# Mutating a nanobody against an NrdR-like protein

The target is a bacterial transcriptional repressor NrdR-like N-terminal domain-containing protein.

Target sequence: MVCIQCGQNTQVFNSRPQKRFNKIWRRRRCTACKSVFTTVESALYDELWLIETHNKRLKPFSRDKLFLSIHSSLGHRKTATADAGALCDTIIKKLVPHVSGGKLKSSDIIKSTEVALNRFDKLASAHYRAHHS

Starting nanobody, numbered sequentially along the chain: QVQLVESGGGLVQPGGSLRLSCAASGFTIEYYEMSWVRQAPGEGFEWVSSIDIWDYVQDGDSAKGRFTTSRDDAKNTLYLQMSNLQPEDTGVYYCATSKYYGGGRRYDSWGQGTQVTVSS

Predicted structure:
Amino acid sequence: MVCIQCGQNTQVFNSRPQKRFNKIWRRRRCTACKSVFTTVESALYDELWLIETHNKRLKPFSRDKLFLSIHSSLGHRKTATADAGALCDTIIKKLVPHVSGGKLKSSDIIKSTEVALNRFDKLASAHYRAHHS
Amino acid sequence: QVQLVESGGGLVQPGGSLRLSCAASGFTIEYYEMSWVRQAPGEGFEWVSSIDIWDYVQDGDSAKGRFTTSRDDAKNTLYLQMSNLQPEDTGVYYCATSKYYGGGRRYDSWGQGTQVTVSS
């Protein structure tokens, strides 16, 4: 990994695993300009998923689309944006067992989102169910 | 500029079919829930159907079993296939971008509408 400021070589001087999300956070220092920055090492599997929609069409998975879908149910919360971000990470992790051949059904996304919202905020779950019933 | 243009309306006999299209320009529909809304003469707006970013469709009572909503994100176009049309389906049909908030649906951008008339 090269320096984000000057493009020269960098060294990792600290690593922190985030086992819940299968990610590794690394602190890096440039050997030339001494800049310090953080990188996250994770699998790209969710970026490569295809969604089989209700109409049997295939569309690329998008974390941004999932975020917007969740955020719409959190309008009563002052922390809705941060909550939707954290819920996205949790839901993506829970969706992994539902992926077959790189494909995921939209019904599984809706169900996993409903379950996660119900555990987090029952009013948000009720809003989500009413929208997706 | 953001624009939605409906087409495909017309005069049809009871029991007939029509396919409405809504062409979007100035933005991509891929990231938005899209809705069909109609207004009969002298009436308020009635929600017909919505399709979310995952192609999950939610139908209003008037659409269930008769209308099929779809989207083609590559063509930036929303569709409404209507079948078994009846005189009470007469009205102006609009497409819109929408959001579902606090137990209700809000519409942000609207088209100009297309007239559907069902009459013998």

All structures and binding changes here are computed predictions, not laboratory measurements.

## Variant 1

Q: What does E to I at position 30, in CDR1, do to the starting nanobody?

A: Predicted affinity is lower. Neither design can be placed reliably on the target, so contacts cannot explain the drop. The starting sequence remains the current lead.

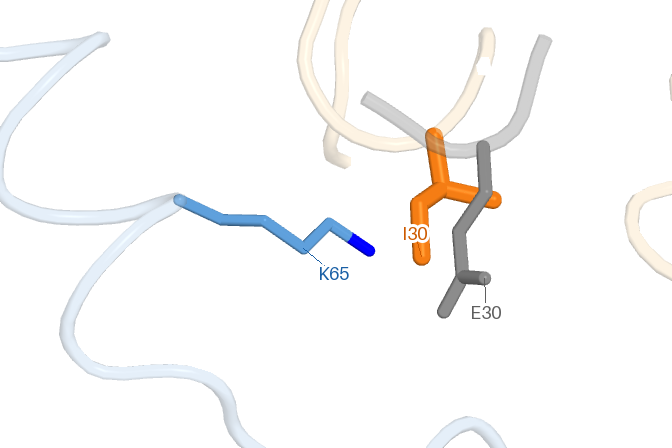
E to I at position 30 with target K65, showing the old side chain in gray, the new in orange and the target in blue. The close-ups each come from a single predicted structure, whose polar contacts are dashed; the text counts only contacts that most of the models share.

## Variant 2

Q: How does W to L at position 54, in CDR2, fare?

A: Predicted affinity is far higher, and this becomes the current lead. The nanobody now has a well-defined placement, with its L54 against target helix residues K65, L66 and S69. Leucine may fit where the larger tryptophan cannot.

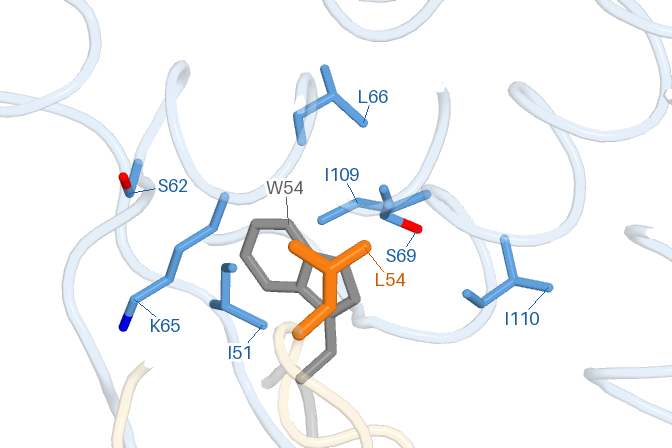
W to L at position 54, with target residues including K65, L66 and S69.

## Variant 3

Q: What happens in CDR3 with G to R at position 102 and G to I at position 103?

A: The pair gives higher predicted affinity, and both mutations join the current lead. Binder G102 only grazes target H127 and A130, and G103 has no lasting contact. In their place, R102 hydrogen-bonds through its backbone to target H131, while I103 rests on target A126 and H127 and makes a backbone hydrogen bond to the latter.

The nanobody also shifts, gaining contacts such as its E33 against target H131 and losing others. Neither mutation can take the credit alone.

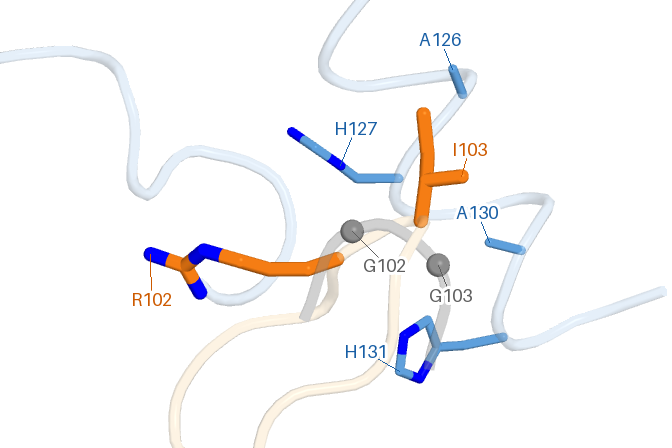
G to R at position 102 and G to I at position 103, with target A126, H127, A130 and H131.

## Variant 4

Q: What comes of L to F at position 54, in CDR2?

A: Predicted affinity is about the same, so leucine stays. The ring keeps leucine's contacts with target K65 and L66 and reaches target I51 and I109 too. There seems to be room for it, but the extra hydrophobic contact brings no clear benefit.

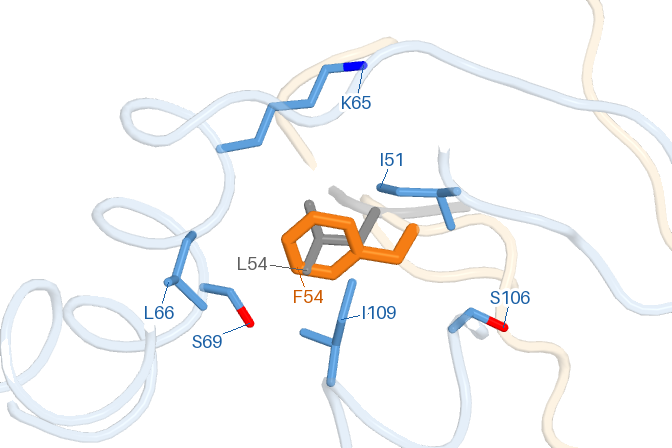
L to F at position 54, with target residues including I51, K65, L66 and I109.

## Variant 5

Q: What about Y to R at position 100 with Y to M at position 101, both in CDR3?

A: Predicted affinity hardly moves, and the tyrosines stay. Arginine keeps the contact with target G75 but not S72. Methionine loses target H127, yet preserves the packing on target S72, Y128, H131 and H132 and the backbone-to-backbone hydrogen bond with S72. That overlap may explain the tolerance.

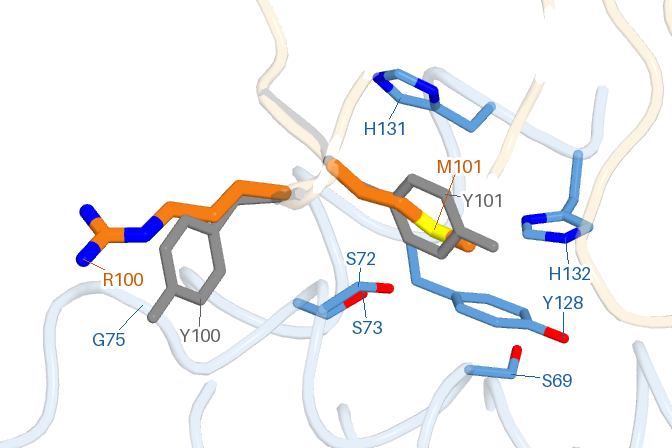
Y to R at position 100 and Y to M at position 101, with target residues including S72, G75, Y128 and H131.

## Variant 6

Q: How does I to L at position 53, in CDR2, combine with I to D at position 103, in CDR3?

A: The result is lower predicted affinity, and neither is kept. Leucine touches target K65 and L68 just as isoleucine does, whereas aspartate loses hold of target A126 and H127, and the nanobody shifts. A charge on that packing site is the likelier cause, though the mutations are not tested separately.

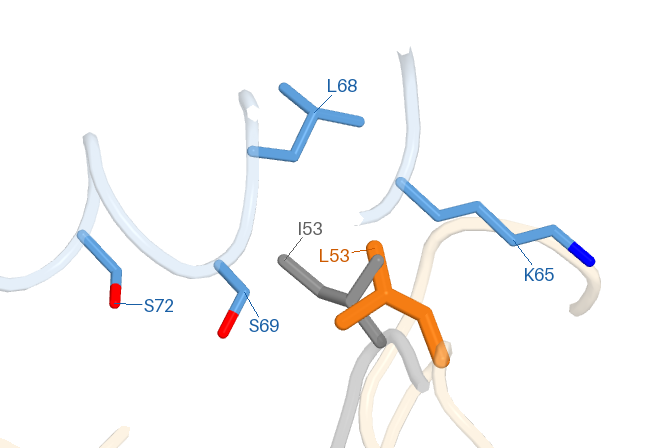
I to L at position 53, with target K65, L68, S69 and S72.

## Variant 7

Q: What is the effect of Q to T at position 58, in CDR2?

A: Predicted affinity is essentially unchanged, and glutamine stays. Glutamine lies against target H131 and hydrogen-bonds to target S133 and the A130 backbone. The shorter threonine bonds to the H131 backbone instead, which may compensate.

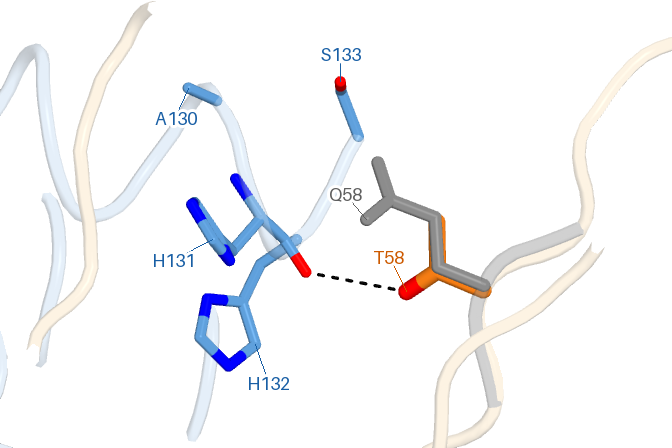
Q to T at position 58, with target A130, H131, H132 and S133.

## Variant 8

Q: And Q to F at position 58?

A: This leaves predicted affinity about level and is not adopted. The ring exchanges glutamine's hydrogen bonds for packing against target I110, H132 and S133, while neighboring binder Y56 loses its contacts with the last two. Gains and losses appear to cancel.

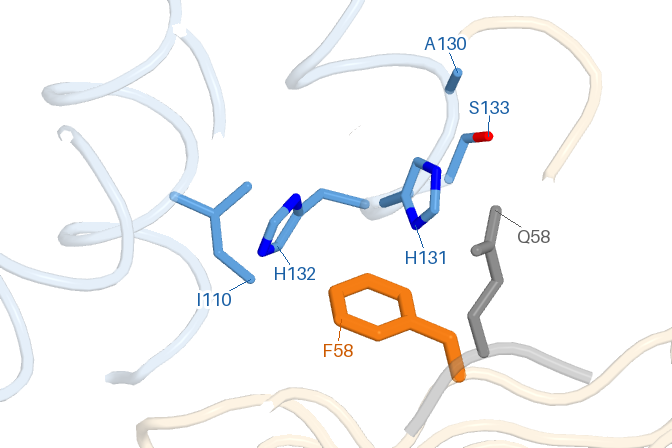
Q to F at position 58, with target residues including I110, H132 and S133.

## Variant 9

Q: What follows from Y to L at position 100 and I to S at position 103, in CDR3?

A: Predicted affinity is far lower, so the current lead stands. Binder Y100 normally sits on target S72 and G75, and binder I103 on target A126 and H127. With both replaced, the nanobody has no reliable placement. Two smaller side chains may leave the loop poorly anchored, but their shares of the loss are unknown.

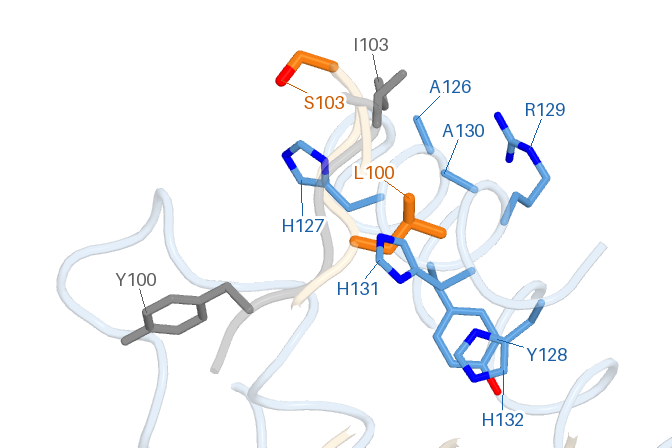
Y to L at position 100 and I to S at position 103, overlaid on the current lead's pose, with target A126 through H132.

## Variant 10

Q: How does the design respond to R to W at position 102, in CDR3?

A: It has far lower predicted affinity, and arginine stays. Tryptophan lies against target L123, A126 and H127, but the backbone hydrogen bond to target H131 is gone. Elsewhere, binder Y31, Y56 and Q58 each lose a contact, and binder R71 comes close to target K59, another positive charge. These disturbances probably outweigh the new packing.

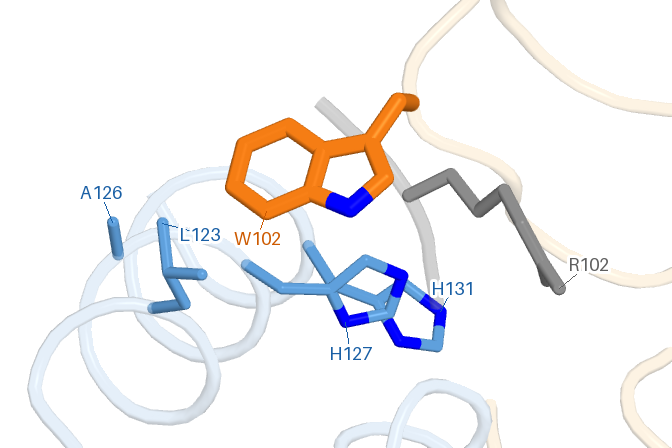
R to W at position 102, with target L123, A126, H127 and H131.

## Variant 11

Q: What happens with V to N at position 57, in CDR2, and K to Y at position 99, in CDR3?

A: Predicted affinity ends up far lower, and both are discarded. Binder V57 only brushes target H54, while binder K99 makes a backbone hydrogen bond to target S72. Neither replacement holds a steady contact, and binder E33 and Q58 stop packing against target H131. Losing the S72 bond may matter, but the pair hides which mutation is responsible.

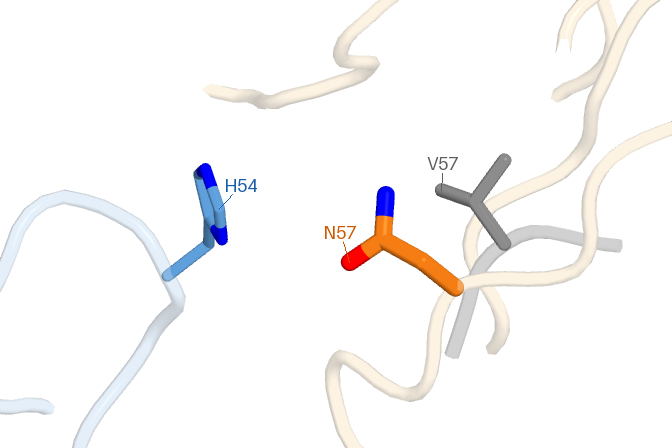
V to N at position 57, with target H54.

## Variant 12

Q: What does I to D at position 53 do in CDR2?

A: It lowers predicted affinity and is dropped. Aspartate hydrogen-bonds to target S69 and H132 but gives up isoleucine's packing on target K65 and L68. Next door, binder D52 loses its bond to target H132, and binder L54 leaves target K65 and L66. The new bonds apparently do not repay those losses.

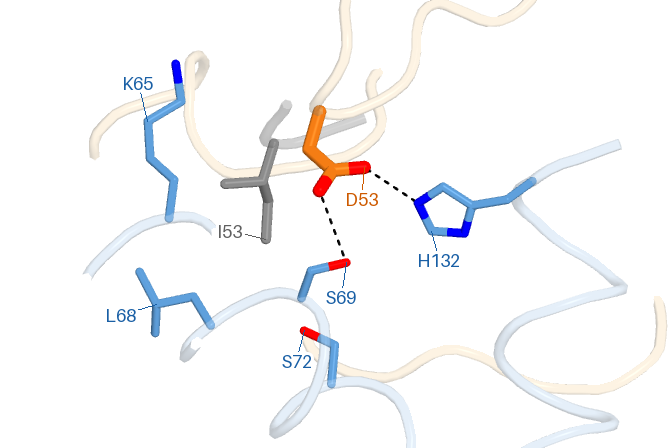
I to D at position 53, with target K65, L68, S69, S72 and H132.

## Variant 13

Q: What about E to T at position 33, in CDR1, with R to G at position 102, in CDR3?

A: Together they give far lower predicted affinity, and the current lead holds. Threonine loses glutamate's hydrogen bond and packing with target H131. Glycine keeps the backbone bond to that histidine, but binder I103 loses its bond to target H127. The missing glutamate, a more flexible loop or both could be responsible.

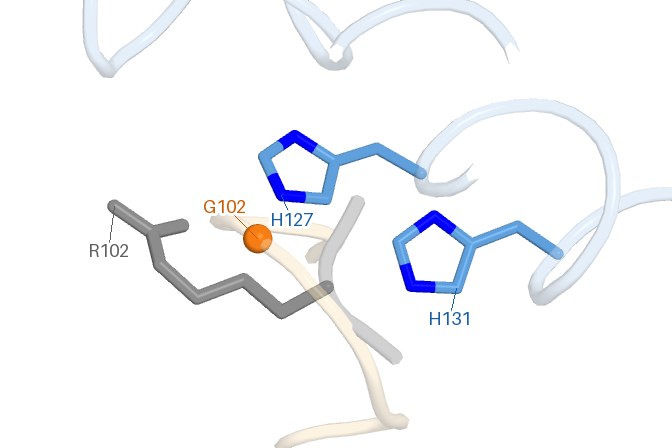
R to G at position 102, with target H127 and H131.

## Variant 14

Q: How does I to Q at position 53, in CDR2, compare?

A: Predicted affinity is higher, making this the current lead. Glutamine retains the packing on target K65 and L68, adds S69, and hydrogen-bonds to target S72 and the L68 backbone. Binder Y101 gains a bond to target S69, although binder I103 loses its bond to target H127. Longer than aspartate and uncharged, glutamine seems able to reach polar partners while still lying along the helix.

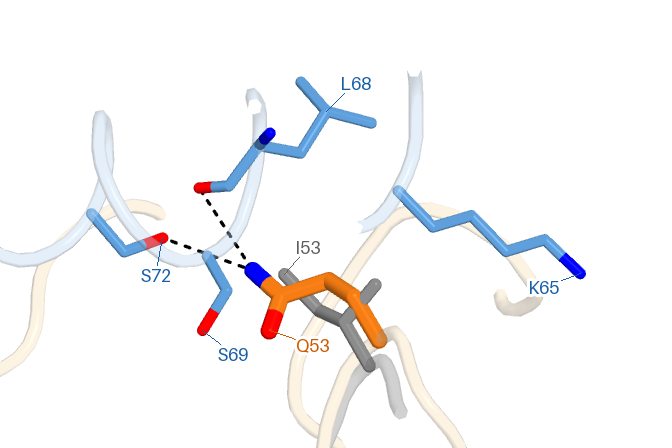
I to Q at position 53, with target K65, L68, S69 and S72.

## Variant 15

Q: What comes of Q to Y at position 58, in CDR2?

A: Predicted affinity is lower, so glutamine remains. Tyrosine meets target I110 and H132, giving up glutamine's contact with target H131 and bond to S133. Binder Y56 also loses target H132. Phenylalanine makes a similar trade in the earlier lead without penalty, so the contacts do not fully explain this result.

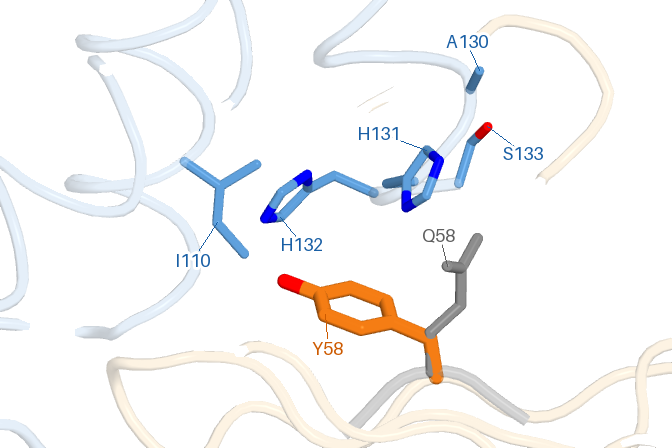
Q to Y at position 58, with target residues including I110, H131, H132 and S133.

## Variant 16

Q: What is the effect of L to Y at position 54, in CDR2?

A: The variant has lower predicted affinity, and leucine is retained. Tyrosine keeps target I51 and K65, adds S106 and I109, and swaps packing on target L66 for a hydrogen bond to its backbone. However, binder Q53 loses its contacts with target L68 and S69. Tyrosine's gains may come at its neighbor's expense.

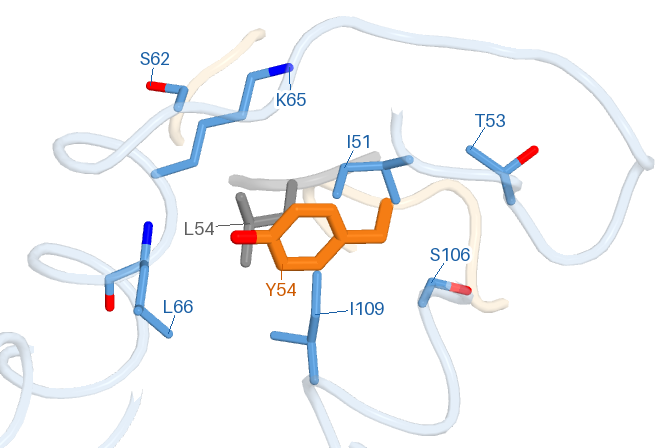
L to Y at position 54, with target residues including I51, K65, L66, S106 and I109.

## What this target wants from a binder

The best design is variant 14, with far higher predicted affinity than the start and a confidently modelled interface. It carries I to Q at position 53, W to L at position 54, G to R at position 102 and G to I at position 103.

Final sequence: QVQLVESGGGLVQPGGSLRLSCAASGFTIEYYEMSWVRQAPGEGFEWVSSIDQLDYVQDGDSAKGRFTTSRDDAKNTLYLQMSNLQPEDTGVYYCATSKYYRIGRRYDSWGQGTQVTVSS

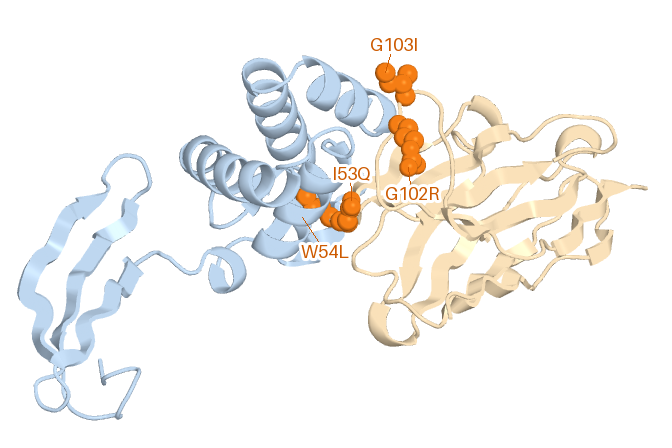
The whole final complex, with the target pale blue, the binder pale orange and side chains that differ from the start as orange spheres.

In CDR2, the predictions favor a neutral side chain that both packs and hydrogen-bonds at position 53, beside a moderately sized hydrophobic one at 54. Glutamine and leucine meet the target helix from K65 to S72 this way. Position 58 tolerates glutamine, threonine or phenylalanine.

In CDR3, they favor arginine at 102 and hydrophobic isoleucine at 103, facing the target helix from A126 to H131. Binder Y101 spans both helices, a role methionine largely reproduces. Binder E33 and K99, bonded to target H131 and S72 respectively, look worth keeping, though the evidence for them and for I103 comes from paired mutations. Binder E30 and D55 supply salt bridges to target K65 and K59.

The predictions disfavor isoleucine at 30, aspartate at 53, tryptophan or tyrosine at 54, tyrosine at 58, tryptophan at 102 and probably small polar residues at 103. Added contacts seem to help only when they outweigh what the rest of the interface gives up.